# Shaping a minibinder against an HNH nuclease domain protein

The target is an HNH nuclease domain-containing protein from Enterobacterales. Its binding site is mostly helical, with a hydrophobic surface beside a patch rich in acidic residues.

Target sequence: MAVVPRLNAPSKKMIWQYWIDNGIQRGLDDTRYDNACDFNVCVCCGRESSKLERAHIIPHSLGGSNDVSNYILLCSKCHRESPDIANETALIEWMNEQPTEMESLLRLIQQEMDKYNKETQMTVNEIFIKEIFSELFKKAGTHGGRYSDATKVYIIREALKKIFIQTI

Starting binder sequence: MSLNELLKSVKELIKEKVQKEFKKKFKEAKKKIKKAKNEEEKKEAEREYRYLKMKSKHKERKKMIKFLKILLKLL

Structure prediction before any mutation:
Amino acid sequence: MAVVPRLNAPSKKMIWQYWIDNGIQRGLDDTRYDNACDFNVCVCCGRESSKLERAHIIPHSLGGSNDVSNYILLCSKCHRESPDIANETALIEWMNEQPTEMESLLRLIQQEMDKYNKETQMTVNEIFIKEIFSELFKKAGTHGGRYSDATKVYIIREALKKIFIQTI
Amino acid sequence: MSLNELLKSVKELIKEKVQKEFKKKFKEAKKKIKKAKNEEEKKEAEREYRYLKMKSKHKERKKMIKFLKILLKLL
Repeated sequence: MAVVPRLNAPSKKMIWQYWIDNGIQRGLDDTRYDNACDFNVCVCCGRESSKLERAHIIPHSLGGSNDVSNYILLCSKCHRESPDIANETALIEWMNEQPTEMESLLRLIQQEMDKYNKETQMTVNEIFIKEIFSELFKKAGTHGGRYSDATKVYIIREALKKIFIQTI
Repeated sequence: MSLNELLKSVKELIKEKVQKEFKKKFKEAKKKIKKAKNEEEKKEAEREYRYLKMKSKHKERKKMIKFLKILLKLL
């Protein structure tokens, strides 16, 4: 029997191109497919990473091939947590059930808001204004000691623009 | 203002900013589709447009993630 030299695993670029072309037919939901369209994003959770791993859908130890269709790009956390099962659909179904980075952040924010409202009776708007917009309020006028709704909206918009310029 | 109202306002601002950034690229990609001389050129131009649309959508998501991280730190 001749021993054929084994080719290296497919490149990350080859894996990425495969899932753009085939992800919907392979069972990715809309969220996972959108993640798959970006070379630097984990397909499962959507976290940006320059160190995505070439995860086997079916592990080599369970008979998985080196074909590009048996690989997907995952961050180390999602790769570690993914199922190791000799089943082509198990990993995909598992991924479709996982929270994304955005969904996880929203859940944490809601939990903190619930705790914060319980303790302080402050709204999201008041928290946001107090912590981010203090300098802008030094320049705003009042009516009877209160900021009008129009003033609050203007301040929120200007602060959001500043945040987007500086951090986003 | 509720959390949902804040998030809607932020989403609209992000969409406006990203759409302005991609406006010229979308216009050029649509022109390539209209100017395609054969079915192969048309398919390639349509693939390019689809990738561009997905890049735009992903950039919107990245900007929202950055905002949510800032908001979480304030809480």

The binder has 75 residues and two helices. Each mutant is made from, and compared with, the template, meaning the best design so far. Every structure and effect on binding described here comes from computation rather than experiment.

## The second helix and the hydrophobic surface

Q: What does L52V do in the binder's second helix?

A: Predicted affinity stays about the same. Neither side chain makes steady contact with the target.

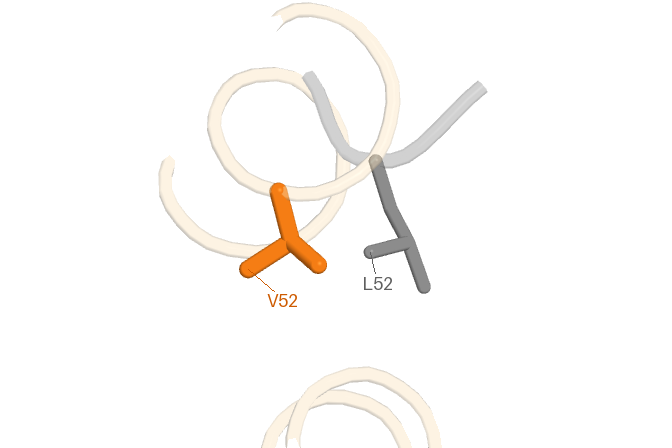
L52V, with no target residue near enough to draw; close-ups show old side chains in gray, new ones in orange and target residues in blue. Only one of the repeated predictions is pictured each time, with dashes for its possible hydrogen bonds; the text follows the consensus of the predictions, so the two can differ.

Q: What about F67M with L72F, farther along that helix?

A: Predicted affinity decreases sharply. In the template, F67 rests against target F128 and F164, and L72 against target L108 and I109. The mutant cannot be placed reliably, so its contacts are unknown.

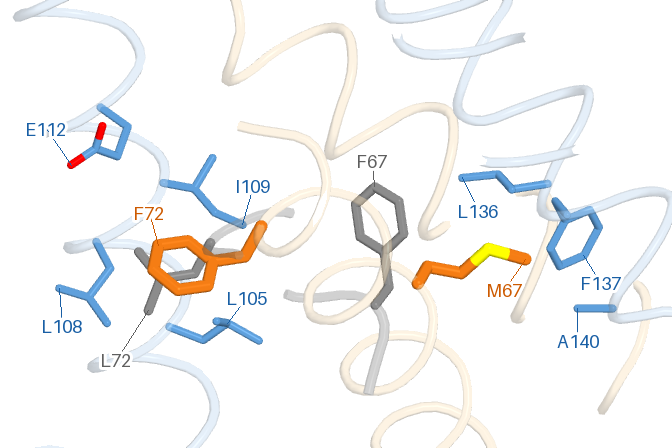
L72F and F67M near target L108, I109, L136 and F137.

Q: How does R47W fare, earlier in the helix?

A: Predicted affinity hardly moves. A salt bridge to target D21 gives way to packing on target I20. Binder K55 also gains a salt bridge while K57 loses one, so the exchanges may balance.

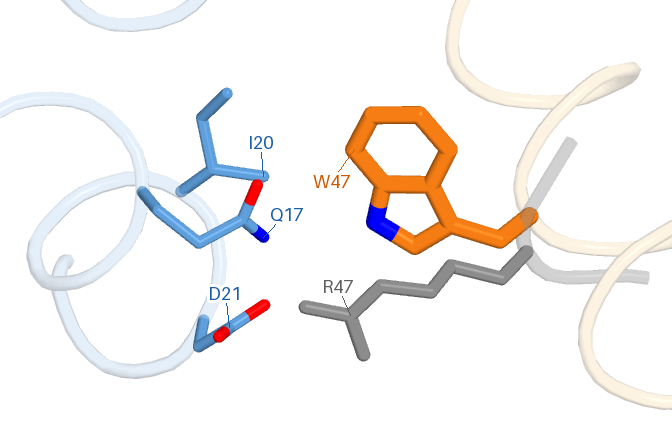
R47W beside target Q17, I20 and D21.

Q: What does L72F do alone?

A: It decreases predicted affinity, and no dependable binding arrangement emerges. A rigid aromatic ring may fit target L108 and I109 less well than leucine does, at least in this template.

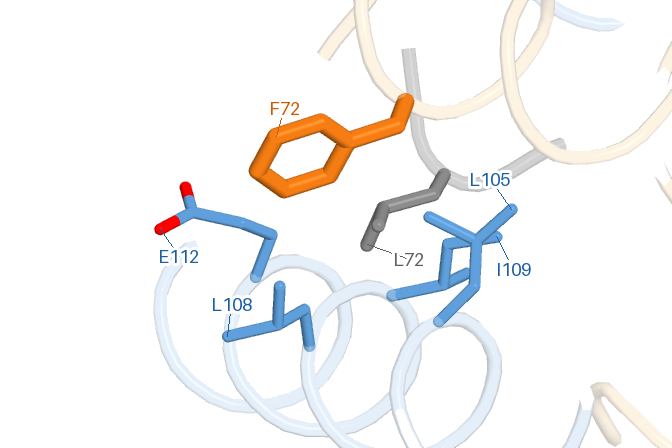
L72F beside target L105, L108, I109 and E112.

Q: And L72A?

A: Predicted affinity decreases here too, again with uncertain placement. Alanine is probably too short to replace leucine against target L108 and I109.

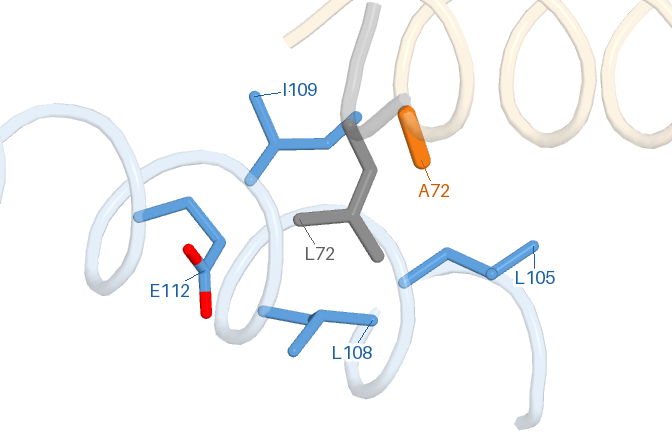
L72A beside target L105, L108, I109 and E112.

Q: What if L3I, in the first helix, accompanies L72F?

A: A large decrease in predicted affinity follows, with no reliable model of the complex. The loss exceeds that of L72F alone, suggesting that isoleucine's different branching disturbs binder L3's contact with target M113.

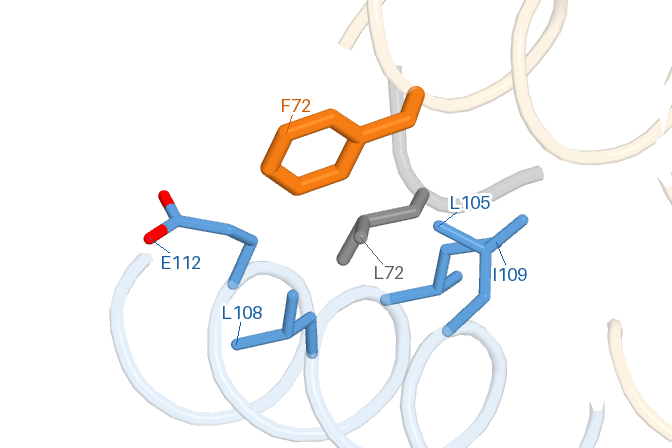
L72F with target L105, L108, I109 and E112.

Q: What comes of R61H with F67L?

A: Predicted affinity holds roughly level. The binder shifts, with position 61 still on target M102 but position 67 moving from target F128 and F164 to F133 and F137. One set of aromatic partners seems to substitute for another.

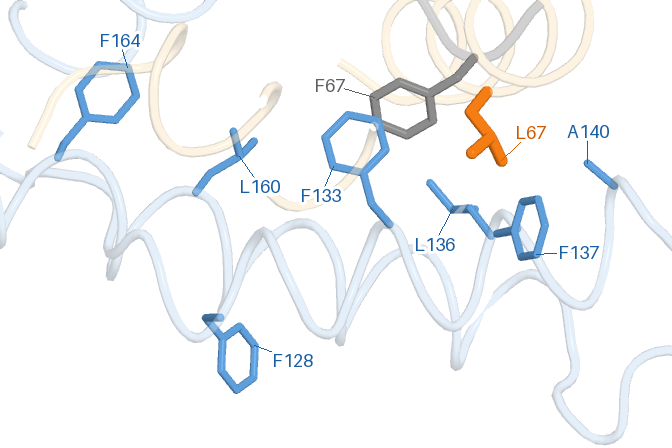
F67L among target F128, F133, F137 and F164.

## The acidic patch and the hydrophobic contacts beside it

Q: What do M54L and H58F do, midway along the second helix?

A: They leave predicted affinity essentially unchanged. Position 54 keeps target C37 but loses Y33. Position 58 still touches target D38, though it loses its hydrogen bond there and its contact with target V41. That bond may be dispensable.

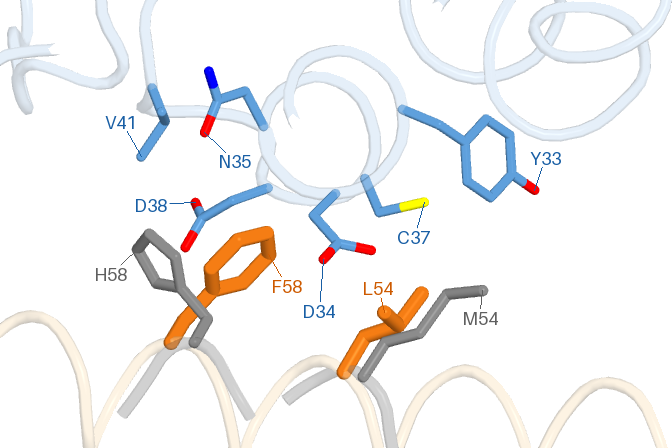
H58F and M54L near target Y33, C37, D38 and V41.

Q: How does F67M with L71R turn out?

A: Predicted affinity decreases greatly, and the binder's position becomes uncertain. Template L71 lies against target I109, where a charge is plausibly costly, but replacing the ring of binder F67 could also contribute.

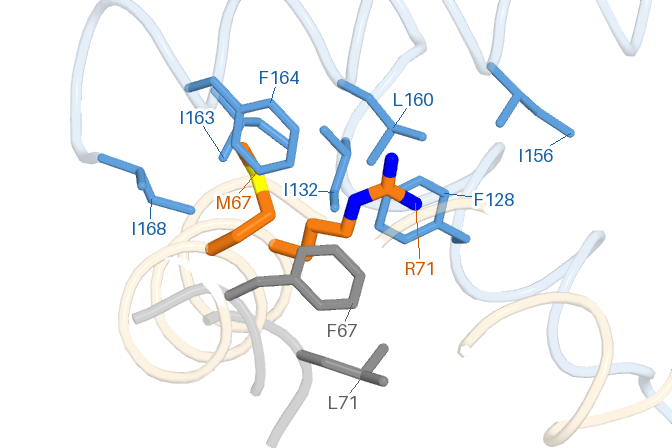
F67M and L71R, overlaid on the earlier pose, near target F128, L160 and F164.

Q: What happens with I14V, I65V, L71K and L74Q, spread over both helices?

A: Predicted affinity decreases steeply. The original side chains touch target residues including F164, L105, I109 and I132, respectively. Shrinking two and making two polar probably erodes hydrophobic packing, although there is no trustworthy structure to confirm it.

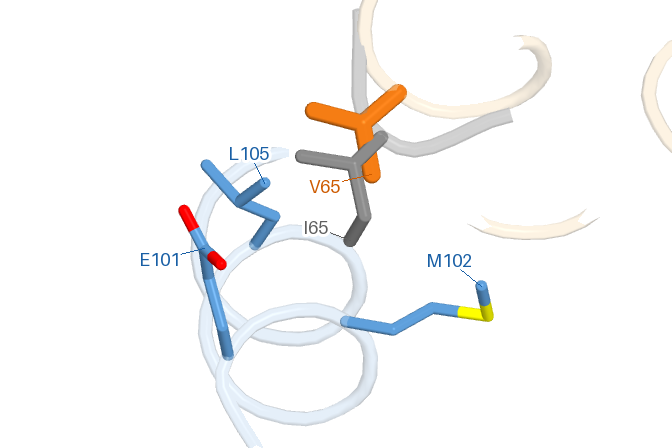
I65V, overlaid on the earlier pose, near target E101, M102 and L105.

Q: What do M54A and K59E do in the second helix?

A: Predicted affinity increases, and this mutant becomes the template. Alanine sits against target C37 and D38, where methionine meets Y33 and C37. Binder R47 gains packing on target I20, and binder Y51 on target D38, so a smaller residue may let the helix settle. Position 59 has no steady contact either way, but its share cannot be separated.

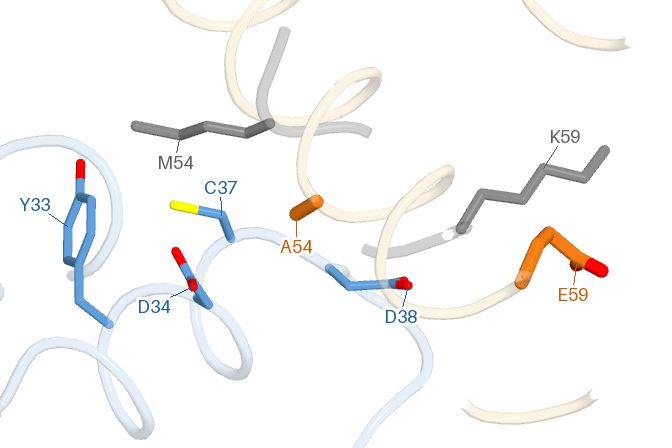
M54A and K59E with target Y33, D34, C37 and D38.

Q: How does this template respond to A54E with L71I?

A: Predicted affinity decreases heavily, with no clear binding arrangement. Glutamate would bring bulk and negative charge next to target D38, while isoleucine could alter the fit on target I109. Either may be responsible.

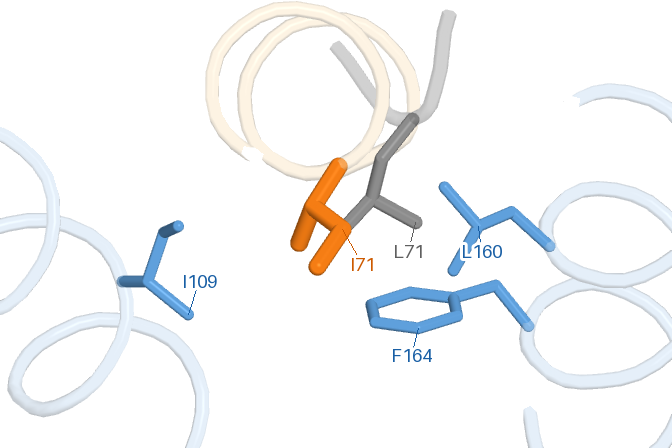
L71I near target I109, L160 and F164.

Q: What about L6F, K8R and L13F in the first helix, together with L72F?

A: Predicted affinity is about unchanged. Binder F6 reaches target F128, and F13 reaches target L160, K161 and F164, where the leucines make little steady contact. Position 8 stays off the interface, and binder F72 trades target L108 for E112 while keeping I109. The added packing may offset the cost of L72F.

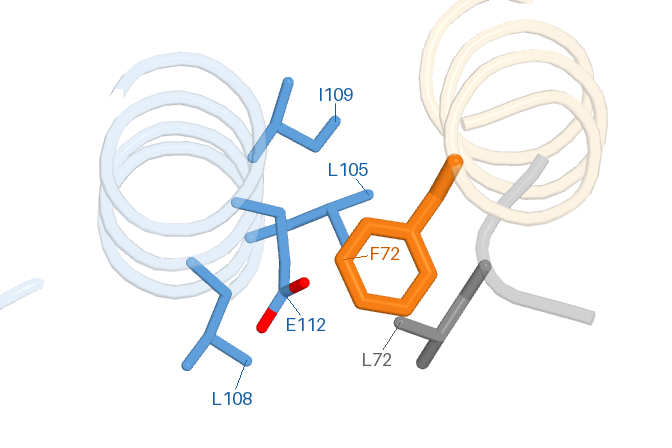
L72F near target L105, L108, I109 and E112.

Q: What follows from L6W, A54K, L68V and L74V?

A: The decrease in predicted affinity is large, and the mutant's contacts cannot be established. Positions 6 and 74 contribute little contact in this template. Likelier causes are lysine crowding target C37 and D38, or valine falling short of binder L68's reach to target L105, L106 and I109.

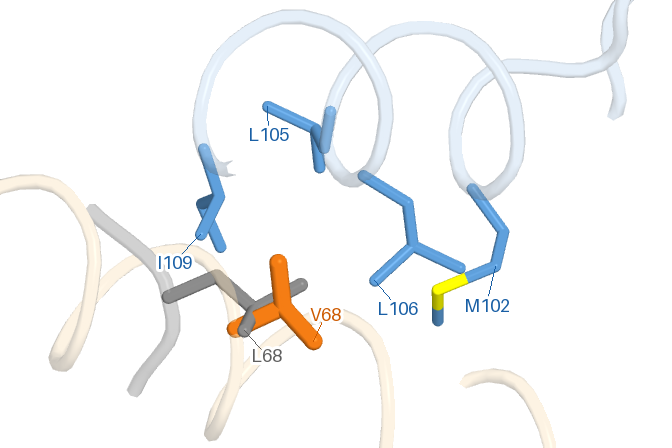
L68V near target M102, L105, L106 and I109.

Q: What do S2T, L13I, K57R and H58L do together?

A: They increase predicted affinity, and all four enter the template. Arginine keeps lysine's salt bridge to target D34 and adds packing there. Leucine rests against target D38, replacing histidine's hydrogen bond, and binder Y51 gains target I20 and C37. Positions 2 and 13 show no steady contact in this comparison, which points toward a better fit at the acidic patch, though no mutation is isolated.

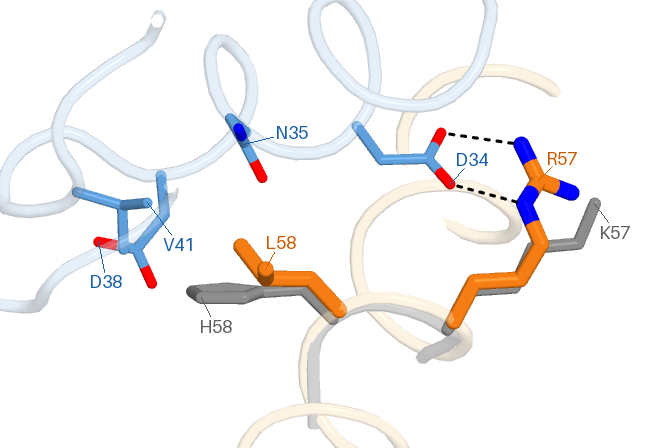
H58L and K57R near target D34, N35, D38 and V41, with the old binder overlaid on the new pose.

## Along the target's helical face

Q: What does I65T do in the second helix?

A: Predicted affinity increases, making this mutant the template. Isoleucine touches target E101, M102 and L105, whereas threonine touches only E101. A small polar group may suit that acidic neighbor, but the contacts alone do not explain the gain.

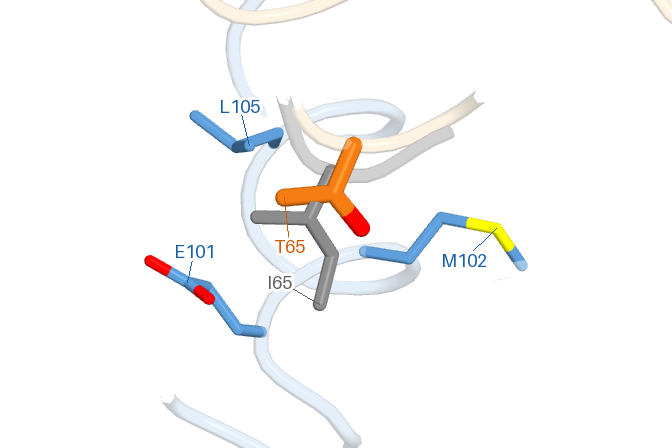
I65T beside target E101, M102 and L105.

Q: How does K17F fare in the first helix?

A: There is little change in predicted affinity, so the template stays. Lysine has no steady partner in this template, while phenylalanine lies against target R157, L160, K161 and F164. Binder R50 loses target I24, perhaps cancelling the benefit.

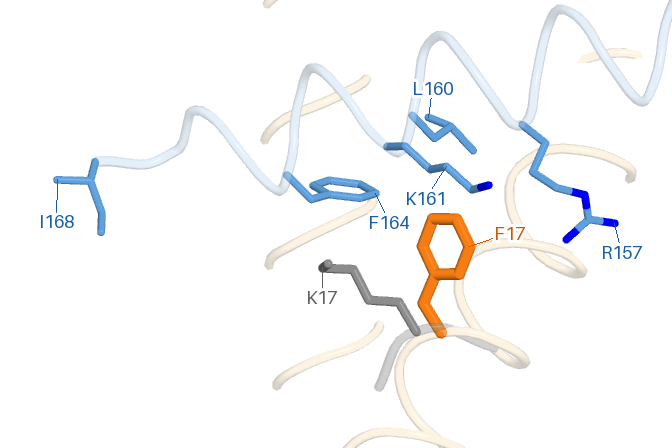
K17F among target R157, L160, K161 and F164.

Q: What comes of A54Y, K55G, L68F and L74K along the second helix?

A: Predicted affinity decreases sharply. Glycine loses lysine's packing on target C37 and salt bridge to D38, and may weaken the helix. Tyrosine keeps target Y33 and C37 but loses D34, phenylalanine adds target M102, and the new lysine puts a charged side chain against target F128. Much of the packing survives, and no single mutation can be blamed.

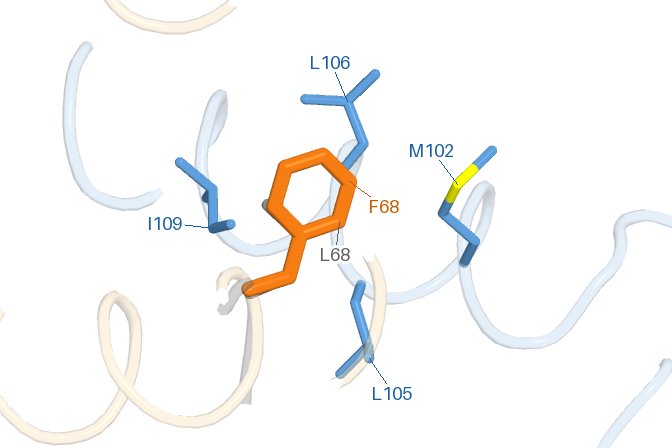
L68F near target M102, L105, L106 and I109.

## The whole interface

The best design carries S2T, L13I, M54A, K57R, H58L, K59E and I65T, and its predicted affinity is far above that of the starting binder.

Final binder sequence: MTLNELLKSVKEIIKEKVQKEFKKKFKEAKKKIKKAKNEEEKKEAEREYRYLKAKSRLEERKKMTKFLKILLKLL

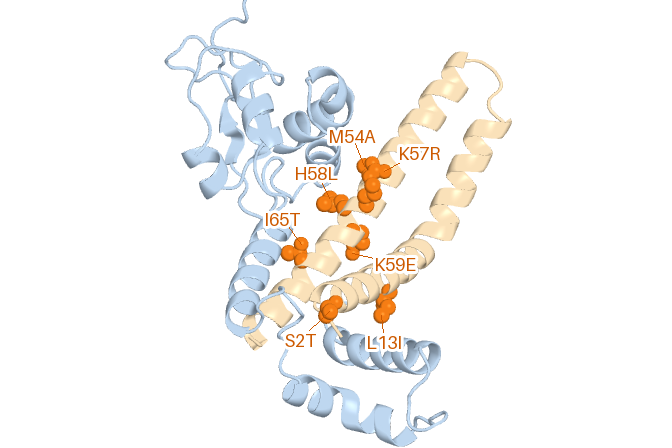
The final complex, with the target pale blue, the binder pale orange and side chains changed from the start as orange spheres.

On the hydrophobic surface, the predictions favor leucines at binder positions 68, 71 and 72, covering target L105, L106, L108 and I109. Binder L3 and L75 extend this cluster, while V10, I13 and F67 gather on target L160.

At the acidic patch, they favor a small residue at binder position 54, flanked by Y51 and L58, and positive side chains that reach the acids. Binder R57 pairs with target D34, K55 with target D38, and K62 with target D38 and E48. Beside target E101, they favor threonine at position 65, with binder K69 supplying a salt bridge.

The mutants with the lowest predicted affinity all combine mutations, so the warnings are tentative: avoid charge at positions 54 and 71, glycine at 55, and resizing L68. At position 72, alanine or phenylalanine alone lowers predicted affinity, though phenylalanine is tolerated alongside some first-helix changes. Extra aromatic contact does not by itself bring a predicted gain.